Variants of a minibinder against a NUDIX domain protein

The target is a NUDIX domain-containing protein from Actinomycetota, or possibly one domain of it: MAMTHGRHIAMENRTDARPENSPPEMVEEVDAAGNVLRLVSRREMRAEGLRHRSVFIAVMSEAGQILVHRRAETKDVWPGWWDLAVGGVLSPGESFEDGARREVAEELGLAGASLEPLGTGAYSDATVSLLAGCFVCRTEGPFTFADGEITEAHWVSQEELPVWLGAKPFLPDSVALVLPRLWRE

We start from a helical minibinder of 69 residues: PSELAKERTRNYIGALKATRSSGSSRDDIRTVIKYYMIPINPELMYETIDALARGDYDSVFKLLEDFAA

Here is the predicted structure of the unmutated complex.
Amino acid sequence: MAMTHGRHIAMENRTDARPENSPPEMVEEVDAAGNVLRLVSRREMRAEGLRHRSVFIAVMSEAGQILVHRRAETKDVWPGWWDLAVGGVLSPGESFEDGARREVAEELGLAGASLEPLGTGAYSDATVSLLAGCFVCRTEGPFTFADGEITEAHWVSQEELPVWLGAKPFLPDSVALVLPRLWRE
Amino acid sequence: PSELAKERTRNYIGALKATRSSGSSRDDIRTVIKYYMIPINPELMYETIDALARGDYDSVFKLLEDFAA
Repeated sequence: MAMTHGRHIAMENRTDARPENSPPEMVEEVDAAGNVLRLVSRREMRAEGLRHRSVFIAVMSEAGQILVHRRAETKDVWPGWWDLAVGGVLSPGESFEDGARREVAEELGLAGASLEPLGTGAYSDATVSLLAGCFVCRTEGPFTFADGEITEAHWVSQEELPVWLGAKPFLPDSVALVLPRLWRE
Repeated sequence: PSELAKERTRNYIGALKATRSSGSSRDDIRTVIKYYMIPINPELMYETIDALARGDYDSVFKLLEDFAA
């Protein structure tokens, strides 16, 4: 069952927020070659702009539409901004492929999804510094947005995407890393 | 140009500078410029892409920065 392009995907209203005093999430700080330098808390990584590894998964329908979504206001970077990929920071010791599978299962409810690699890249700005594994997941859904990180989702055609990029604040790392790898001219 | 168009352009100038520093190809950079500028200013988009094709990054960023000023 697939949503047509430009259509809103129905969302659950309830999200579960993590308690403020949860144990700190640990991440790997890496050098430019991807060698692990040390384990640090996510908080330290964000505060210091430390280079880490992340995955970015474009979700595409058979008709060639891309899933765009609005991020929860609780996200630690770019809260409430829009994104054309799902993903996240890798857990310590996790490969790009395993991390991509985990993130798709967690954010979209798609266990065992088939992922096609789009390549790796690097991205760094004043907000984040990362090495990326990029993937595409081809699926019609259905999706489950159970972890509360996605508050709105839409199928958007390739022709419509420029209008969305001009009208809404999109994550600049996802745009720079995924868009050229997905729709290379 | 509208304040929204300027704000979106400023967002992507930083991203494009960062990805250039990280070794992204000219084709990758062209793709990003094309997608976000088509609805905003197609004539500026073409002028910017022409500068990019020459490898003239100073002109690429000057054009975008002037638009977003």

The binder's first helix runs across target Trp81, the strand around Tyr123 and the stretch from Gly166 to Ala176. Its second helix meets a largely hydrophobic, helical surface that includes target Pro162, Leu165, Leu179 and Pro180, with Arg184 and Glu185 at the edge. None of these binders has been made or assayed; all structures and binding effects are predictions. Each candidate mutates the best binder so far, which we call the reference, and is compared with it.

1. We begin in the first helix with isoleucine in place of Ala15, which rests against target Tyr123 and Pro172. The mutation is predicted to be deleterious. Isoleucine keeps only Pro172, and binder Arg8, Tyr12 and Ser22 each lose some packing, although Ser22 gains a hydrogen bond. The extra bulk may shift the helix.

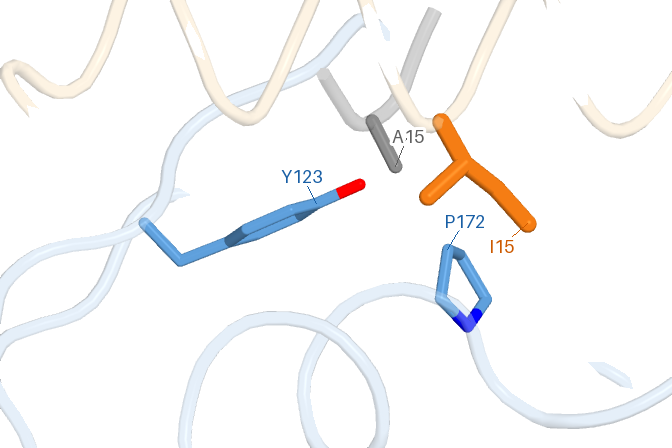
Isoleucine (orange) in place of binder Ala15 (gray), with target Tyr123 and Pro172 (blue). Dashes in these pictures mark polar contacts in a single prediction; the description keeps to bonds found in a majority of the models.

2. In the second helix, Val32 sits against target Val175 and Pro180. Phenylalanine in its place is predicted to be strongly deleterious. The binder can no longer be placed reliably, so there are no new contacts to read, but the ring is plausibly too large for this space.

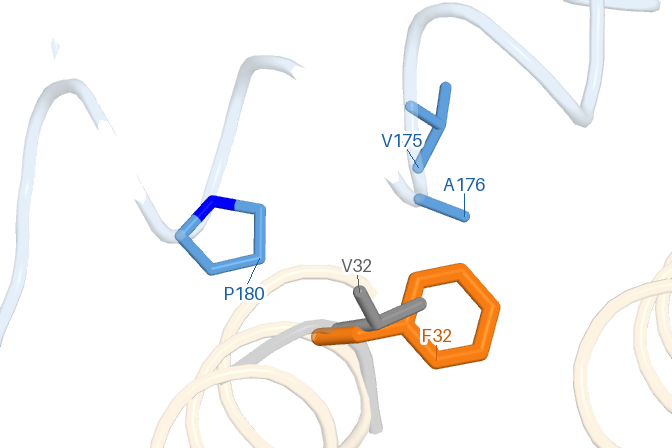
Phenylalanine in place of Val32, overlaid on the reference pose, with target Val175, Ala176 and Pro180.

3. Next comes valine in place of Ala18, which lies along target Tyr123, Ser124 and Asp125. The predicted effect is deleterious. Valine loses Asp125, and binder Ser22 loses target Ala122, suggesting that a branched side chain sits less comfortably against this strand.

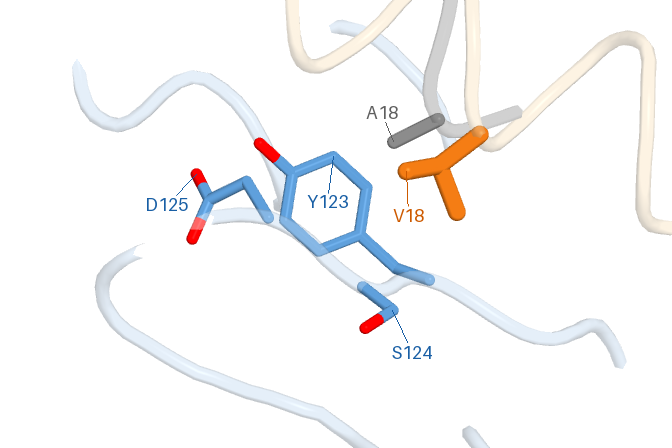
Valine in place of Ala18, beside target Tyr123, Ser124 and Asp125.

4. This candidate has methionine in place of Leu4, a first-helix residue that only grazes target Gly166 and Ala167. It is predicted to be strongly deleterious, and its bound arrangement is uncertain. Leucine's marginal contacts do not explain so large an effect.

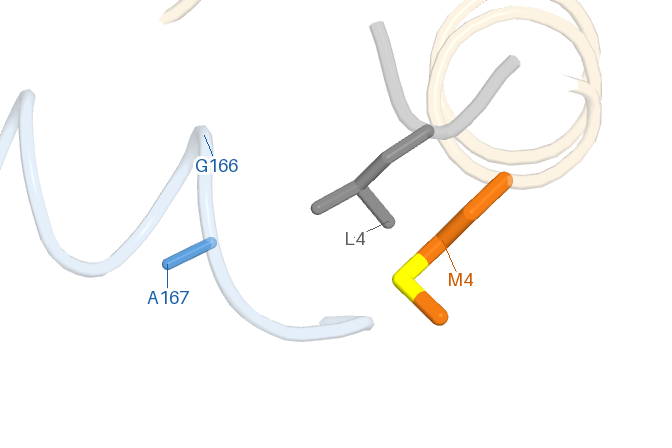
Methionine in place of Leu4, near target Gly166 and Ala167.

5. Now consider tyrosine in place of Val32, the residue against target Val175 and Pro180. The prediction is strongly deleterious, with no dependable model of the complex. As with phenylalanine, size is a likely problem, and burying a hydroxyl could add to the cost.

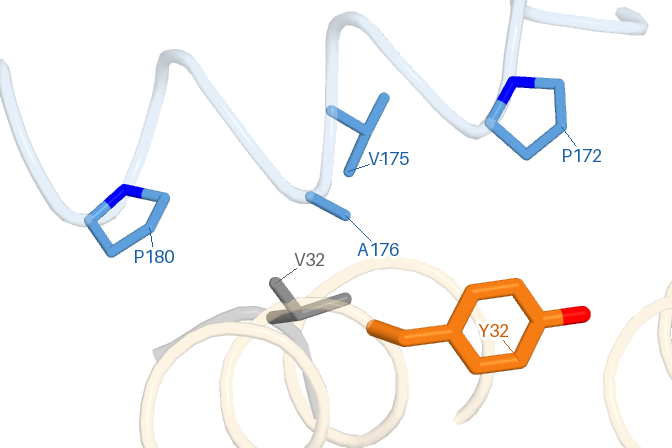
Tyrosine in place of Val32, with target Pro172, Val175, Ala176 and Pro180.

6. Further along the second helix we have isoleucine in place of Pro39, which leans on target Pro162. This is predicted to be strongly deleterious, and no clear binding position emerges. Proline restricts the backbone, so replacing it may alter the local shape as well as the contact.

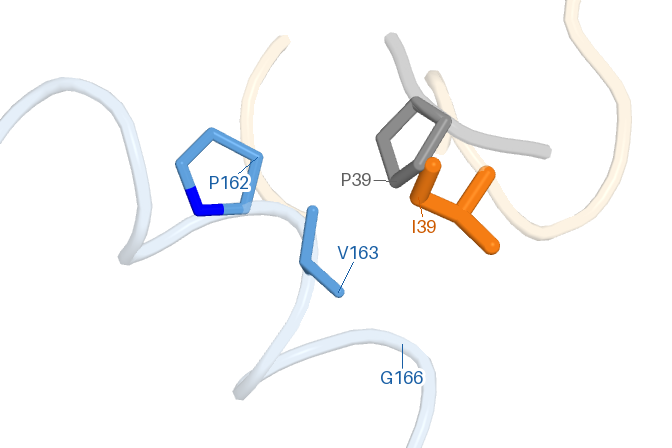
Isoleucine in place of Pro39, with target Pro162, Val163 and Gly166.

7. Binder Tyr35 hydrogen-bonds to target Gln158 and nestles among Leu161, Pro162, Leu165, Leu179 and Trp183. Valine in its place is predicted to be strongly deleterious. The complex becomes uncertain, probably because valine is too short to fill the hydrophobic pocket that held the ring.

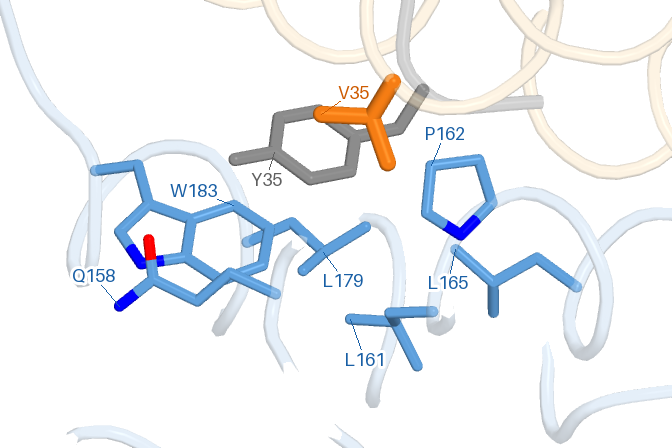
Valine in place of Tyr35, among target Gln158, Leu161, Pro162, Leu165, Leu179 and Trp183.

8. Two mutations come together: methionine in place of Tyr36, which brushes target Leu165, and glutamate in place of Ser59, which lies in the fourth helix without a lasting target contact. The pair is predicted to be beneficial, and this candidate becomes the reference. Neither new residue touches the target consistently. However, binder Arg8 and Tyr12 gain hydrogen bonds to the target backbone at Ala167 and Leu165, and Thr31 reaches target Glu185, while Ala15 loses target Tyr123. The binder may settle differently, but we cannot credit either mutation alone.

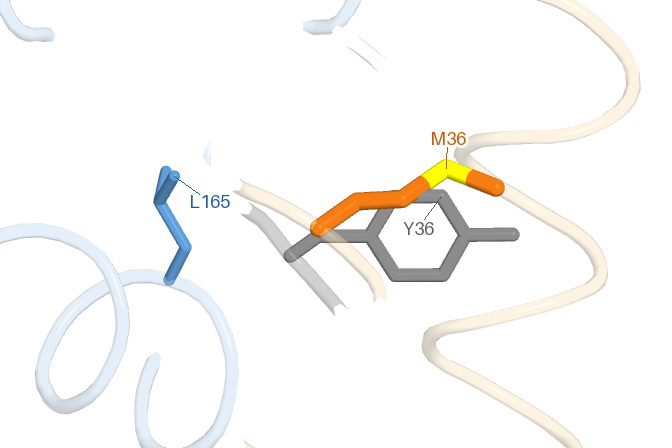
Methionine in place of Tyr36, near target Leu165.

9. Here tyrosine in place of Arg8 accompanies valine in place of Ala18. The arginine lies against target Gly166, Lys168 and Pro169 and hydrogen-bonds to the backbone of Ala167 and Lys168; the alanine touches target Tyr123. Together the mutations are predicted to be strongly deleterious. Tyrosine contacts Ala167 through Pro169 without those bonds, valine adds Ser124, and binder Asn11 loses its bond to the backbone of target Phe170. Lost hydrogen bonding probably matters, though valine was also unfavorable alone.

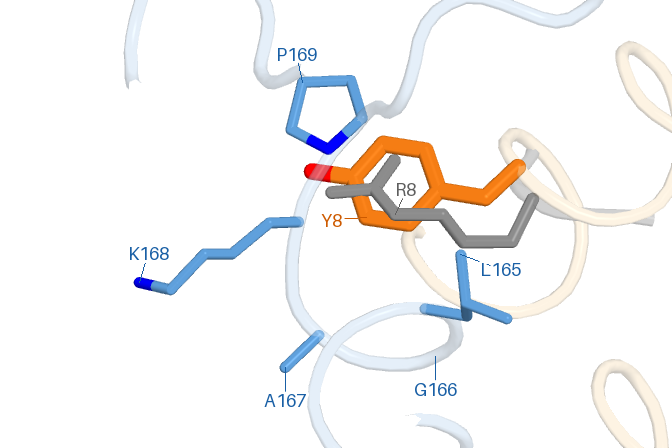
Tyrosine in place of Arg8, along target Leu165 through Pro169.

10. Binder Asp27, in the second helix, makes only glancing contact with target Glu185. Alanine in its place is predicted to be neutral, so the reference stays. Alanine is equally peripheral, and binder Thr31 loses its contact with Glu185. The carboxylate at position 27 seems to contribute little.

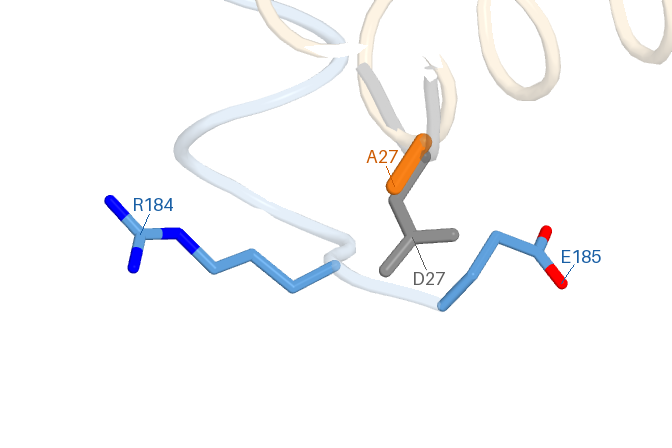
Alanine in place of Asp27, near target Arg184 and Glu185.

11. This candidate combines methionine in place of Ala18, against target Tyr123, with serine in place of Val32, against target Pro180. The predicted result is strongly deleterious, leaving no trustworthy placement. Methionine might crowd the strand, and serine might give up hydrophobic packing, but the two effects cannot be separated.

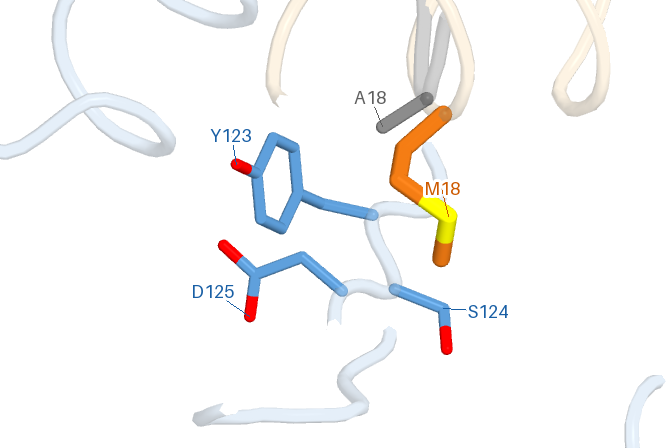
Methionine in place of Ala18, overlaid on the reference pose, with target Tyr123, Ser124 and Asp125.

12. Next is asparagine in place of Tyr35, whose ring occupies the pocket by target Leu161 and Trp183 and whose hydroxyl bonds to Gln158. The mutation is predicted to be strongly deleterious, and the binding geometry is unresolved. A small amide can form hydrogen bonds, but presumably cannot replace the ring's broad nonpolar surface.

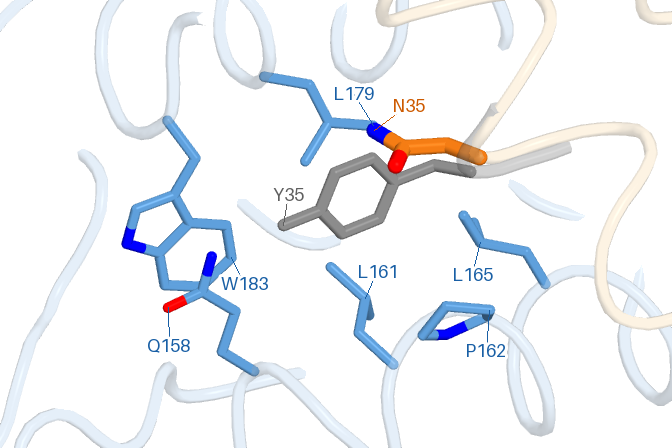
Asparagine in place of Tyr35, overlaid on the reference pose, with target Gln158, Leu161, Leu179 and Trp183.

13. Back in the first helix, we have methionine in place of Thr19, which scarcely reaches target Ala176. This is predicted to be strongly beneficial and is carried into the reference. Methionine packs against Ala176, although binder Thr31 loses target Leu179. A longer, flexible, nonpolar side chain probably closes a gap, and methionine also generally suits a helix better than threonine does.

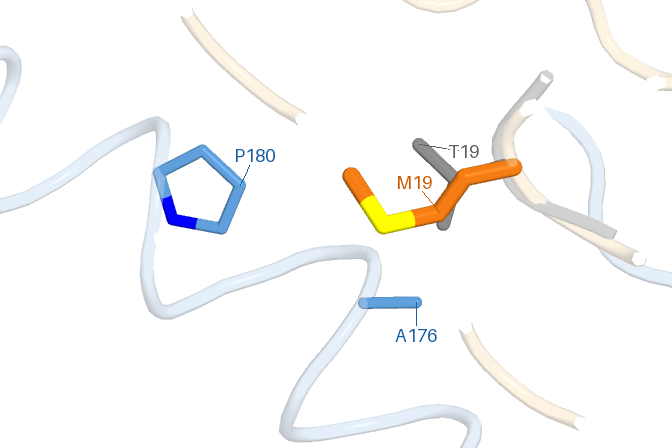
Methionine in place of Thr19, with target Ala176 and Pro180.

14. Now methionine in place of Leu4, which skims target Gly166, is paired with glutamate in place of Asp28, which rests on target Pro180. The prediction is neutral, and neither is kept. Methionine stays peripheral, glutamate preserves the charge and the Pro180 contact, and binder Thr31 regains target Leu179. The contacts do not explain why Met4 is tolerated here but not in candidate 4.

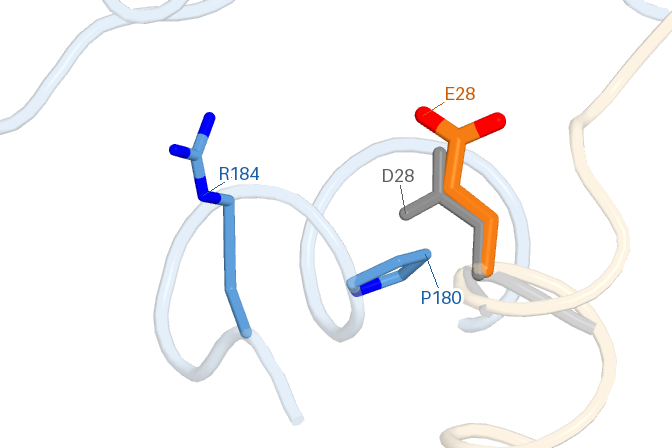
Glutamate in place of Asp28, with target Pro180 and Arg184.

15. Take methionine in place of Asn11 together with phenylalanine in place of Tyr35. The asparagine touches target Trp81 and bonds to the backbone of Phe170; the tyrosine fills its pocket and bonds to target Gln158. The combination is predicted to be neutral, leaving the reference unchanged. Both hydrogen bonds disappear, but methionine touches Trp81 and Pro169, and phenylalanine retains all the pocket packing. Set beside the valine and asparagine variants at position 35, this suggests that the ring matters more than its hydroxyl.

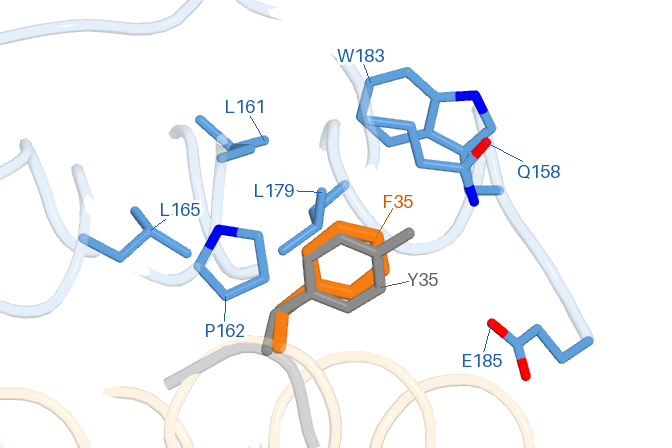
Phenylalanine in place of Tyr35, with target Gln158, Leu161, Leu165, Leu179 and Trp183.

16. We return to isoleucine in place of Ala15, which in this reference contacts only target Pro172. This time it is predicted to be neutral, and alanine stays. Isoleucine adds target Val175, and binder Arg8 and Ser22 gain hydrogen bonds to the target backbone. Meanwhile, Asn11 loses target Trp81 and Phe170, and Tyr12 loses its packing against target Leu165. Gains and losses may cancel, and the contrast with candidate 1 suggests that the surrounding sequence matters.

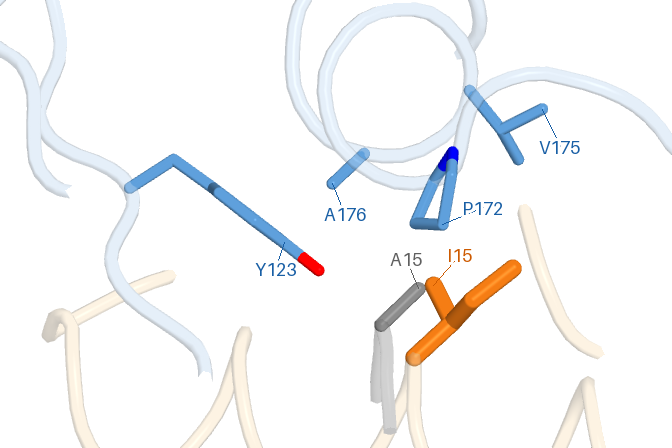
Isoleucine in place of Ala15, with target Tyr123, Pro172, Val175 and Ala176.

17. Binder Tyr12, in the first helix, lies against target Leu165 and hydrogen-bonds to its backbone. Alanine in its place is predicted to be beneficial, giving a new reference. Alanine makes no persistent target contact, and binder Asn11 loses its bond to Phe170. Yet Met36 now reaches target Val175, and Tyr35 both touches and hydrogen-bonds to target Glu185. Removing the bulky ring may let the second helix sit closer.

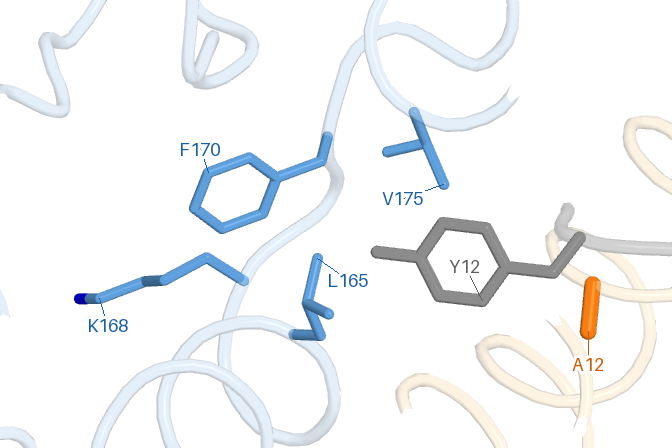
Alanine in place of Tyr12, with target Leu165, Lys168, Phe170 and Val175.

Candidate 17 is the best overall, predicted to be far better than the starting design and with a confidently modelled interface. It carries alanine in place of Tyr12, methionine in place of both Thr19 and Tyr36, and glutamate in place of Ser59.

Its sequence is: PSELAKERTRNAIGALKAMRSSGSSRDDIRTVIKYMMIPINPELMYETIDALARGDYDEVFKLLEDFAA

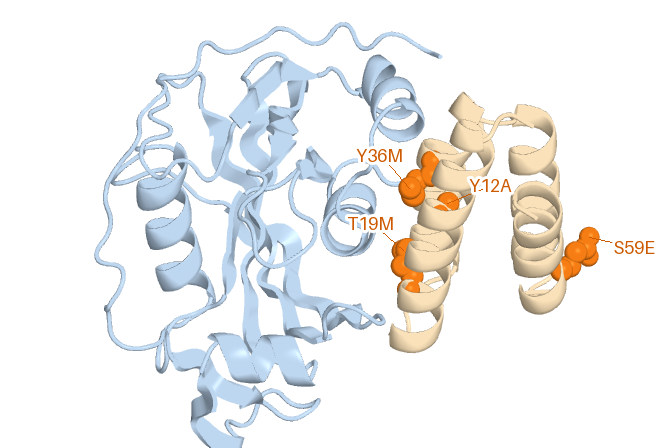
The final complex, with the target pale blue, the binder pale orange and the side chains that differ from the start as orange spheres.

So what does this target want from a binder? On the second helix, the predictions favor an aromatic ring at position 35 for the pocket around target Leu161, Leu179 and Trp183, a compact valine at 32 against Val175 and Pro180, and proline at 39 against Pro162. Binder Asp28 and Lys34 form modelled salt bridges with target Arg184 and Glu185, although no candidate removes either charge.

On the first helix, they favor methionine at 19 to reach target Ala176, alanine at 18 beside Tyr123, and probably arginine at 8 to bond with the target backbone. Alanine at 12 is favored when methionine is at 36, and isoleucine at 15 offers no predicted advantage over alanine. The predictions argue against aromatic bulk at 32, larger side chains at 18, isoleucine at 39 and small replacements for the ring at 35.